Side-chain requirements of a minibinder against Streptomyces NarL

The target is a Streptomyces nitrate/nitrite response regulator of the NarL family, part of a two-component system. The site considered here is a mostly helical surface on which hydrophobic side chains lie beside charged ones.

The target sequence, which may cover a single domain, is: MHPSHAGDQRENGRRQPDFAALTRRETQVLALLASGQPNRSLARQLGISERTVRAHITSLTRKLGIPTRIEAALLAFQYRDTLSAP

The starting design, a minibinder of 66 residues, is: TIVDEAREIIKNGDIRLLKVLIEYLELMRAVYIENKGKMDPKKYKRLMKRNARFYKQAKARLKALQ

The two are predicted to dock like this:
Amino acid sequence: MHPSHAGDQRENGRRQPDFAALTRRETQVLALLASGQPNRSLARQLGISERTVRAHITSLTRKLGIPTRIEAALLAFQYRDTLSAP
Amino acid sequence: TIVDEAREIIKNGDIRLLKVLIEYLELMRAVYIENKGKMDPKKYKRLMKRNARFYKQAKARLKALQ
Repeated sequence: MHPSHAGDQRENGRRQPDFAALTRRETQVLALLASGQPNRSLARQLGISERTVRAHITSLTRKLGIPTRIEAALLAFQYRDTLSAP
Repeated sequence: TIVDEAREIIKNGDIRLLKVLIEYLELMRAVYIENKGKMDPKKYKRLMKRNARFYKQAKARLKALQ
């Protein structure tokens, strides 16, 4: 039997960032920001250019409503288990 | 850059952004310490010194706003 519908808007925890708004590539970039690696290392790991890495960072911060890469890195660390799930 | 963002937050950031920066600096300090043995000693000292300076500045700015 369905215990609640429409997601019974009761929240027992804090709101999670909307990771579903991110593309697969943006999610990969976000997850790596927690490591503190420079963009060239991220680009090498992902097989893309540094310019493309910067574009992904810009896009993901806009989608998550956070103004800075510093915030993104902190967020990535907080949710690292979620972001690195296989 | 991360350095430019940190400076901007210290200079013009609100209480929320200053707290975010402080948490980030605490995280990075722990990362540097954990990786000390894998780093060039001069780079380690430079990063730790910069981190400590930003932390002190951010804490002072936060206190001034509260």

In the starting complex, the binder's first helix meets target Thr68, Arg69 and Ile70, while its second runs along target Ile70, Glu71, Ala73, Leu74 and Phe77. All structures and effects on binding are computed estimates, presumably reasonable but not measured. Each variant is made from, and compared with, the best design so far, called the template.

The first change, V20F, replaces a valine in the binder's second helix that rests against target Glu71. It likely makes the design a looser binder than the template. The variant cannot be placed on the target with confidence, perhaps because the aromatic ring needs more room than the valine leaves.

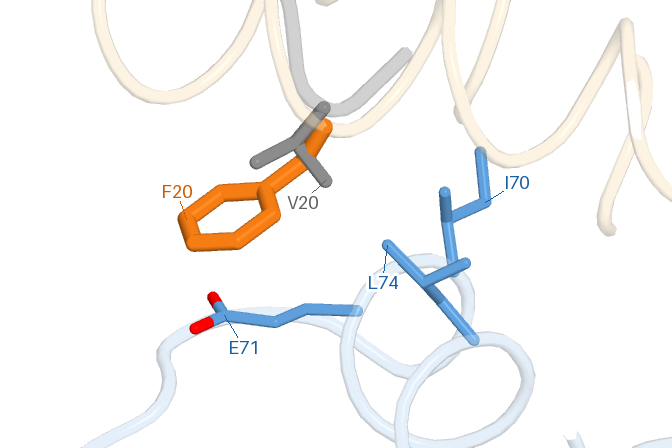
V20F is shown near target Ile70, Glu71 and Leu74, with the old side chain in gray, the new one in orange and the target's residues in blue. The close-ups each come from a single predicted structure, whose polar contacts are dashed; only those that persist from model to model count as bonds in the text.

I2P alters the start of the binder's first helix, where Ile2 touches target Arg69 and Ile70. When it is modeled, the complex is stabilized, and this variant becomes the template. Pro2 keeps only the contact with Arg69, while binder Met28 now reaches target Gly36. Proline is well suited to the first turn of a helix, and its compact, rigid ring may let the binder settle more favorably.

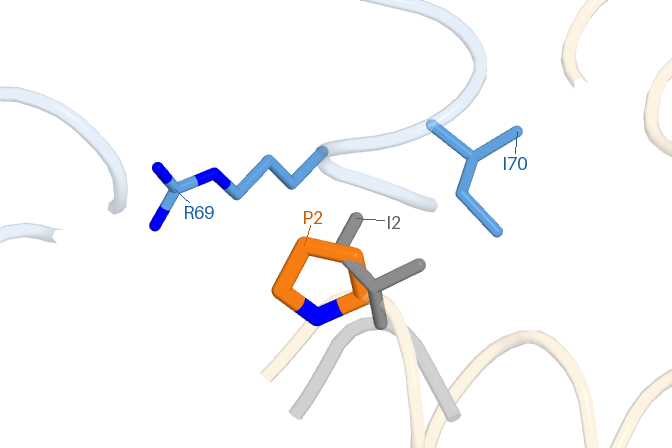
I2P is shown beside target Arg69 and Ile70.

V20L and E23F together change second-helix residues that lie against target Glu71 and Leu74, respectively. Once they are introduced, the predicted interaction weakens greatly. No reliable bound arrangement emerges. Added bulk may crowd the interface, although this pair alone cannot show which change is responsible.

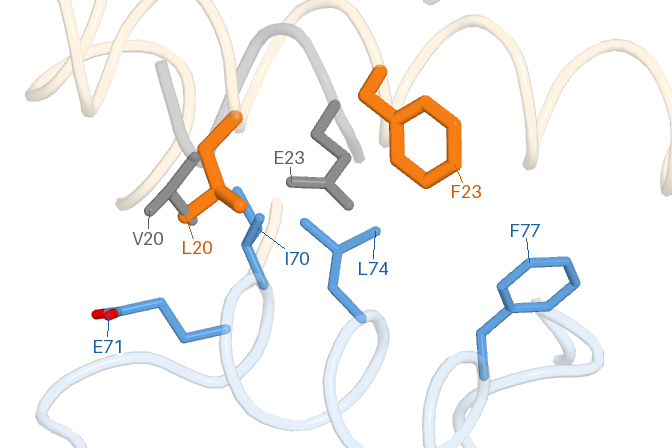
V20L and E23F are shown with target Ile70, Glu71, Leu74 and Phe77.

E5Y replaces binder Glu5, a first-helix residue that contacts target Thr68, Arg69 and Ile70 and forms hydrogen bonds to the backbone of Arg69 and Ile70. With tyrosine introduced, the expected affinity falls sharply, and the binder's position becomes uncertain. Backbone NH groups at the start of a helix lack their usual partners, so the glutamate probably caps this target helix, a role for which a bulky, neutral ring is poorly suited.

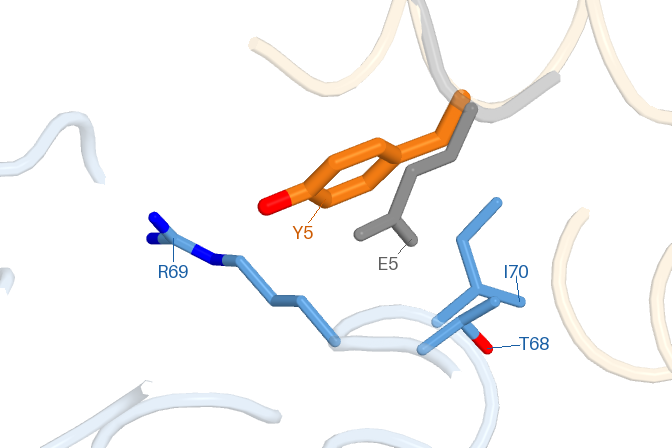
E5Y is overlaid on the template's pose, beside target Thr68, Arg69 and Ile70.

The next variant combines P2R, at the proline touching target Arg69, with L21F, at a second-helix leucine that only grazes target Ile70. It is likely a far looser binder than the template, and its contacts cannot be assigned reliably. Repulsion between the arginines and crowding by the phenylalanine are both plausible, but their effects are not separated.

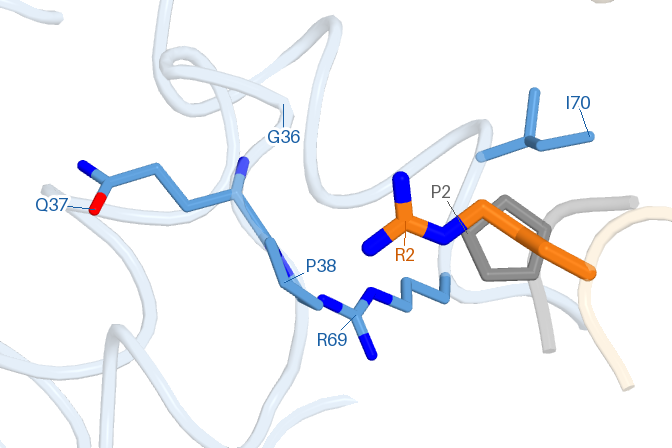
P2R is overlaid on the template's pose, near target Gly36, Gln37, Pro38, Arg69 and Ile70.

E5Q and A6L change the glutamate bonded to the target backbone and its neighbor, which lightly brushes target Ile70. In the model, the complex is strongly destabilized and has no well-defined arrangement. Glutamine keeps the shape of glutamate without the charge that suits a helix start, but the larger residue at position 6 could also account for the loss.

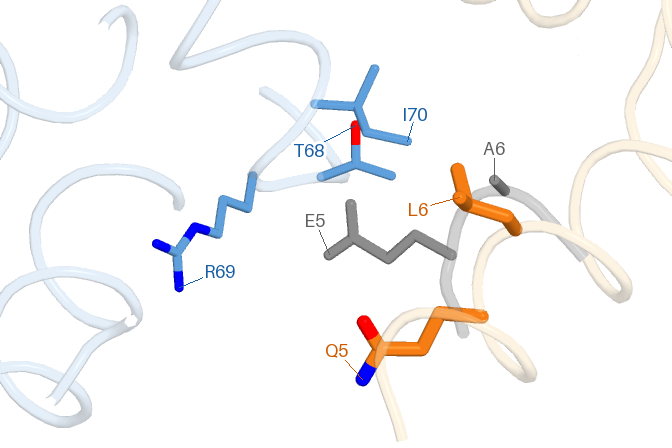
E5Q and A6L are overlaid on the template's pose, with target Thr68, Arg69 and Ile70.

V20L is next made alone, at the valine lying against target Glu71. Once it is introduced, the computed interaction weakens markedly. Leu20 touches target Leu74 instead of Glu71, and this change is evidently damaging even without E23F. Taken with V20F, it suggests that the space fits a small, beta-branched side chain better than a larger hydrophobic one.

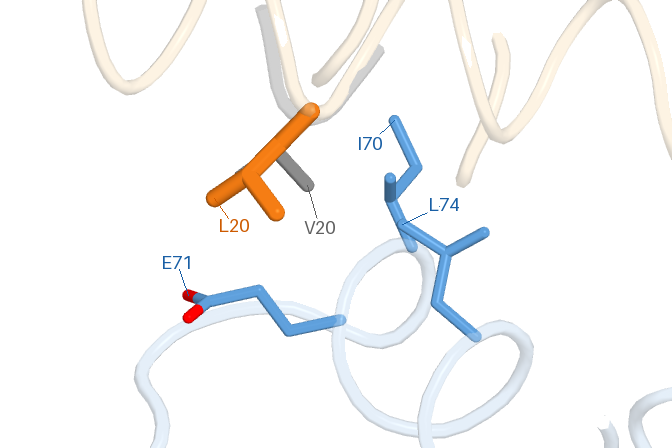
V20L is shown with target Ile70, Glu71 and Leu74.

E5H puts histidine in place of the glutamate that bonds to the backbone of target Arg69 and Ile70. With this change, predicted affinity drops steeply, and no dependable placement is found. Histidine can form hydrogen bonds, but its ring probably reproduces neither the reach nor the charge of the carboxylate.

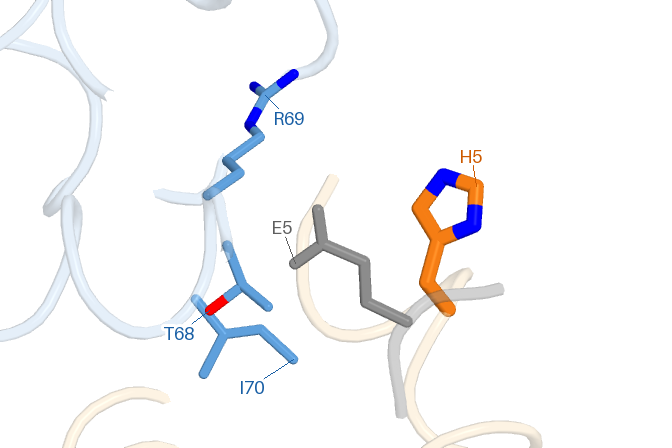
E5H is overlaid on the template's pose, next to target Thr68, Arg69 and Ile70.

Y24M changes a second-helix tyrosine that, in the template, spans target Ile70, Ala73 and Leu74. It likely makes binding much looser, and the model no longer settles on a trustworthy complex. Although methionine is hydrophobic, its thin, flexible chain presumably covers this nonpolar patch less well than a broad, rigid ring.

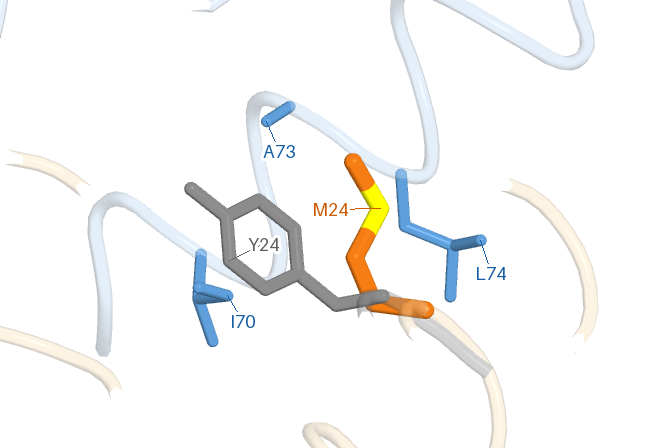
Y24M is shown against target Ile70, Ala73 and Leu74.

E5T and M28N alter the glutamate at the start of the target helix and the second-helix methionine touching Gly36 in a target loop. When the pair is modeled, the complex is severely destabilized, leaving its geometry in doubt. Threonine may be too short to reach the backbone, and asparagine may give up nonpolar contact with the loop. Neither is isolated here, though the result agrees with the earlier replacements of Glu5.

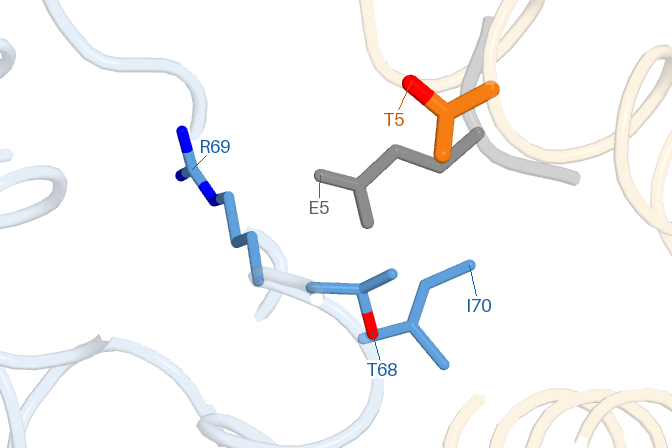
E5T is overlaid on the template's pose, near target Thr68, Arg69 and Ile70.

E23K reverses the charge of binder Glu23, which leans on target Leu74. Once lysine is introduced, the interaction is predicted to weaken. Lys23 still touches Leu74, so the contacts do not explain the difference.

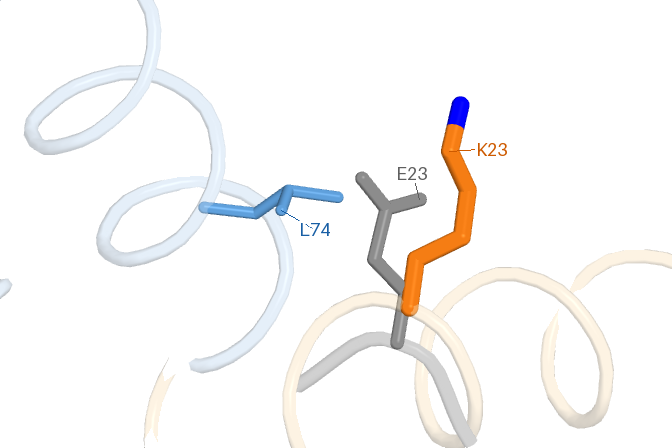
E23K is shown beside target Leu74.

P2W and M28V replace the binder residues that contact target Arg69 and Gly36, respectively. With both introduced, the modeled affinity falls substantially. Trp2 forms a hydrogen bond to the backbone of Gly36 but leaves Arg69, and the shorter Val28 makes no lasting contact with the target. The new bond apparently fails to compensate for the lost packing, though the cost cannot be assigned to either change.

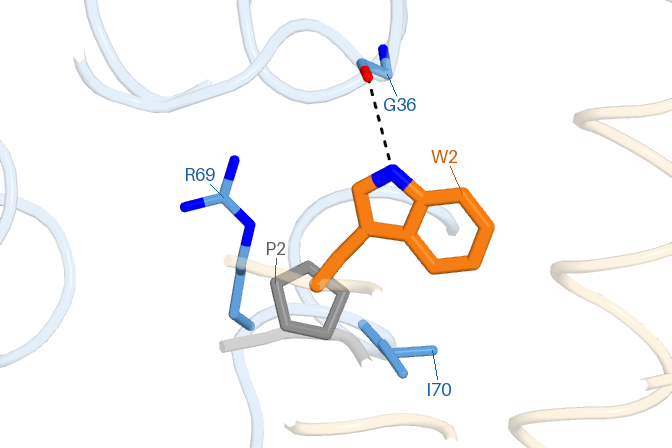
P2W is shown with target Gly36, Arg69 and Ile70.

P2L changes only the proline next to target Arg69. The result is likely a much looser binder than the template. Leu2 touches both Arg69 and Ile70, as the original isoleucine does, so a shortage of contacts is not the explanation. The advantage of proline may instead lie in how it shapes the start of the binder's helix.

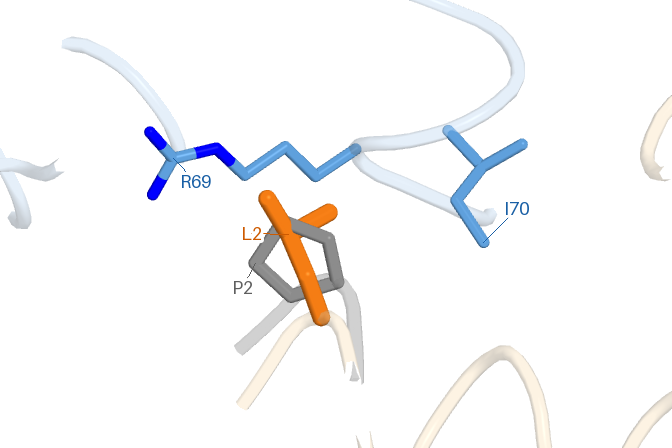
P2L is shown beside target Arg69 and Ile70.

V31L lengthens a second-helix residue that only just reaches target Ala34 and Ser35. When it is modeled, the complex is stabilized, and the change joins I2P in the template. Leu31 now rests against Ser35, suggesting that the extra length closes a gap at the edge of the interface. The same substitution has the opposite predicted effect at position 20, where valine already meets the target.

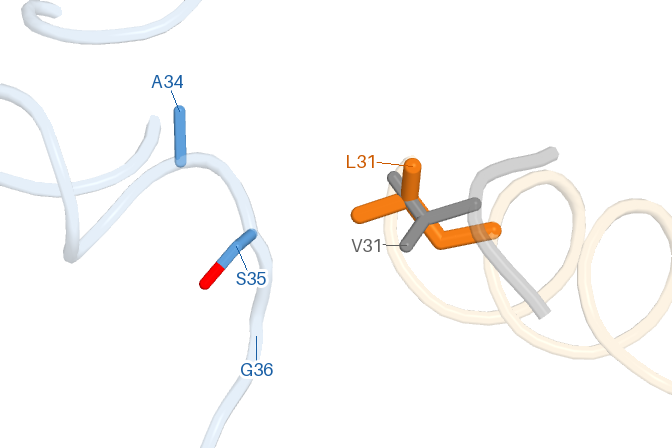
V31L is shown with target Ala34, Ser35 and Gly36.

R16K replaces the second-helix arginine that forms a salt bridge with target Glu71. Once it is introduced, the predicted interaction weakens greatly. Lys16 retains the positive charge but holds no steady contact with the target. The bridge probably depends on arginine's longer reach and on its flat guanidinium group, which pairs well with a carboxylate.

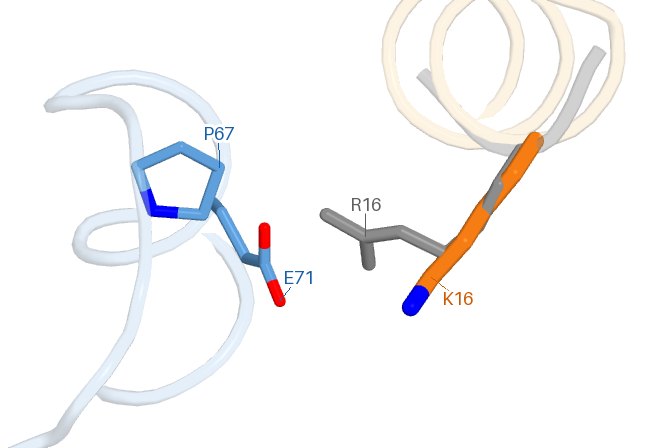
R16K is shown near target Pro67 and Glu71.

E23A and E34A shorten two glutamates of the binder's second helix, of which Glu23 touches target Leu74 and Glu34 has no persistent target partner. With both introduced, the expected affinity rises, and the pair is kept. Binder Ala23 still contacts Leu74, while binder Ala34 remains without a partner. A small nonpolar group may suit the leucine better than glutamate or lysine does, and alanine also favors helix formation, but neither change can be credited alone.

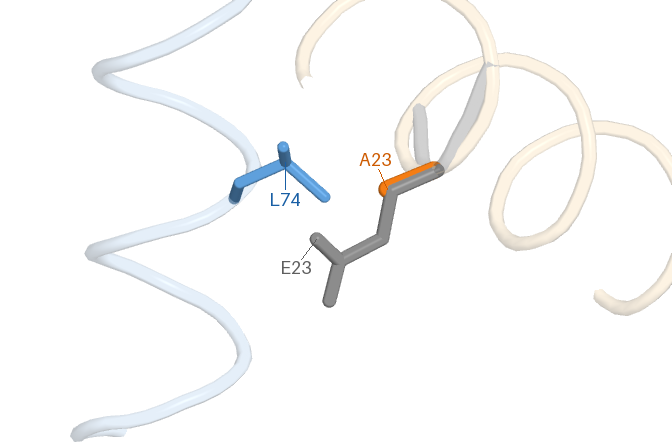
E23A is shown beside target Leu74.

The best design overall carries I2P, E23A, V31L and E34A. It is predicted to bind far better than the starting design, and its interface is modeled with confidence.

Its sequence is: TPVDEAREIIKNGDIRLLKVLIAYLELMRALYIANKGKMDPKKYKRLMKRNARFYKQAKARLKALQ

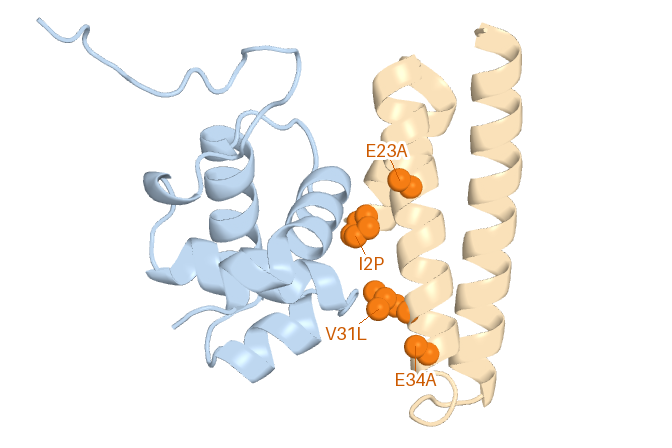
The whole final complex is shown with the target in pale blue, the binder in pale orange and the side chains that differ from the start as orange spheres.

Against this target, the predictions favor a binder that sets specific polar anchors beside a closely fitted hydrophobic face. The anchors are Glu5, bonded to the backbone of target Arg69 and Ile70, and Arg16, paired with target Glu71. The face places a compact Val20 against target Glu71, the aromatic Tyr24 across target Ile70, Ala73 and Leu74, and Leu27 on target Leu74 and Phe77. At the margins, the predictions favor proline at binder position 2 and nonpolar side chains long enough to reach target Gly36 and Ser35, as Met28 and Leu31 do. Alanine at binder position 23 is favored, at least alongside alanine at 34. They argue against replacing either anchor, even with a similar residue, and against enlarging position 20, removing the ring at 24, placing lysine at 23 or putting a bulky side chain at position 2.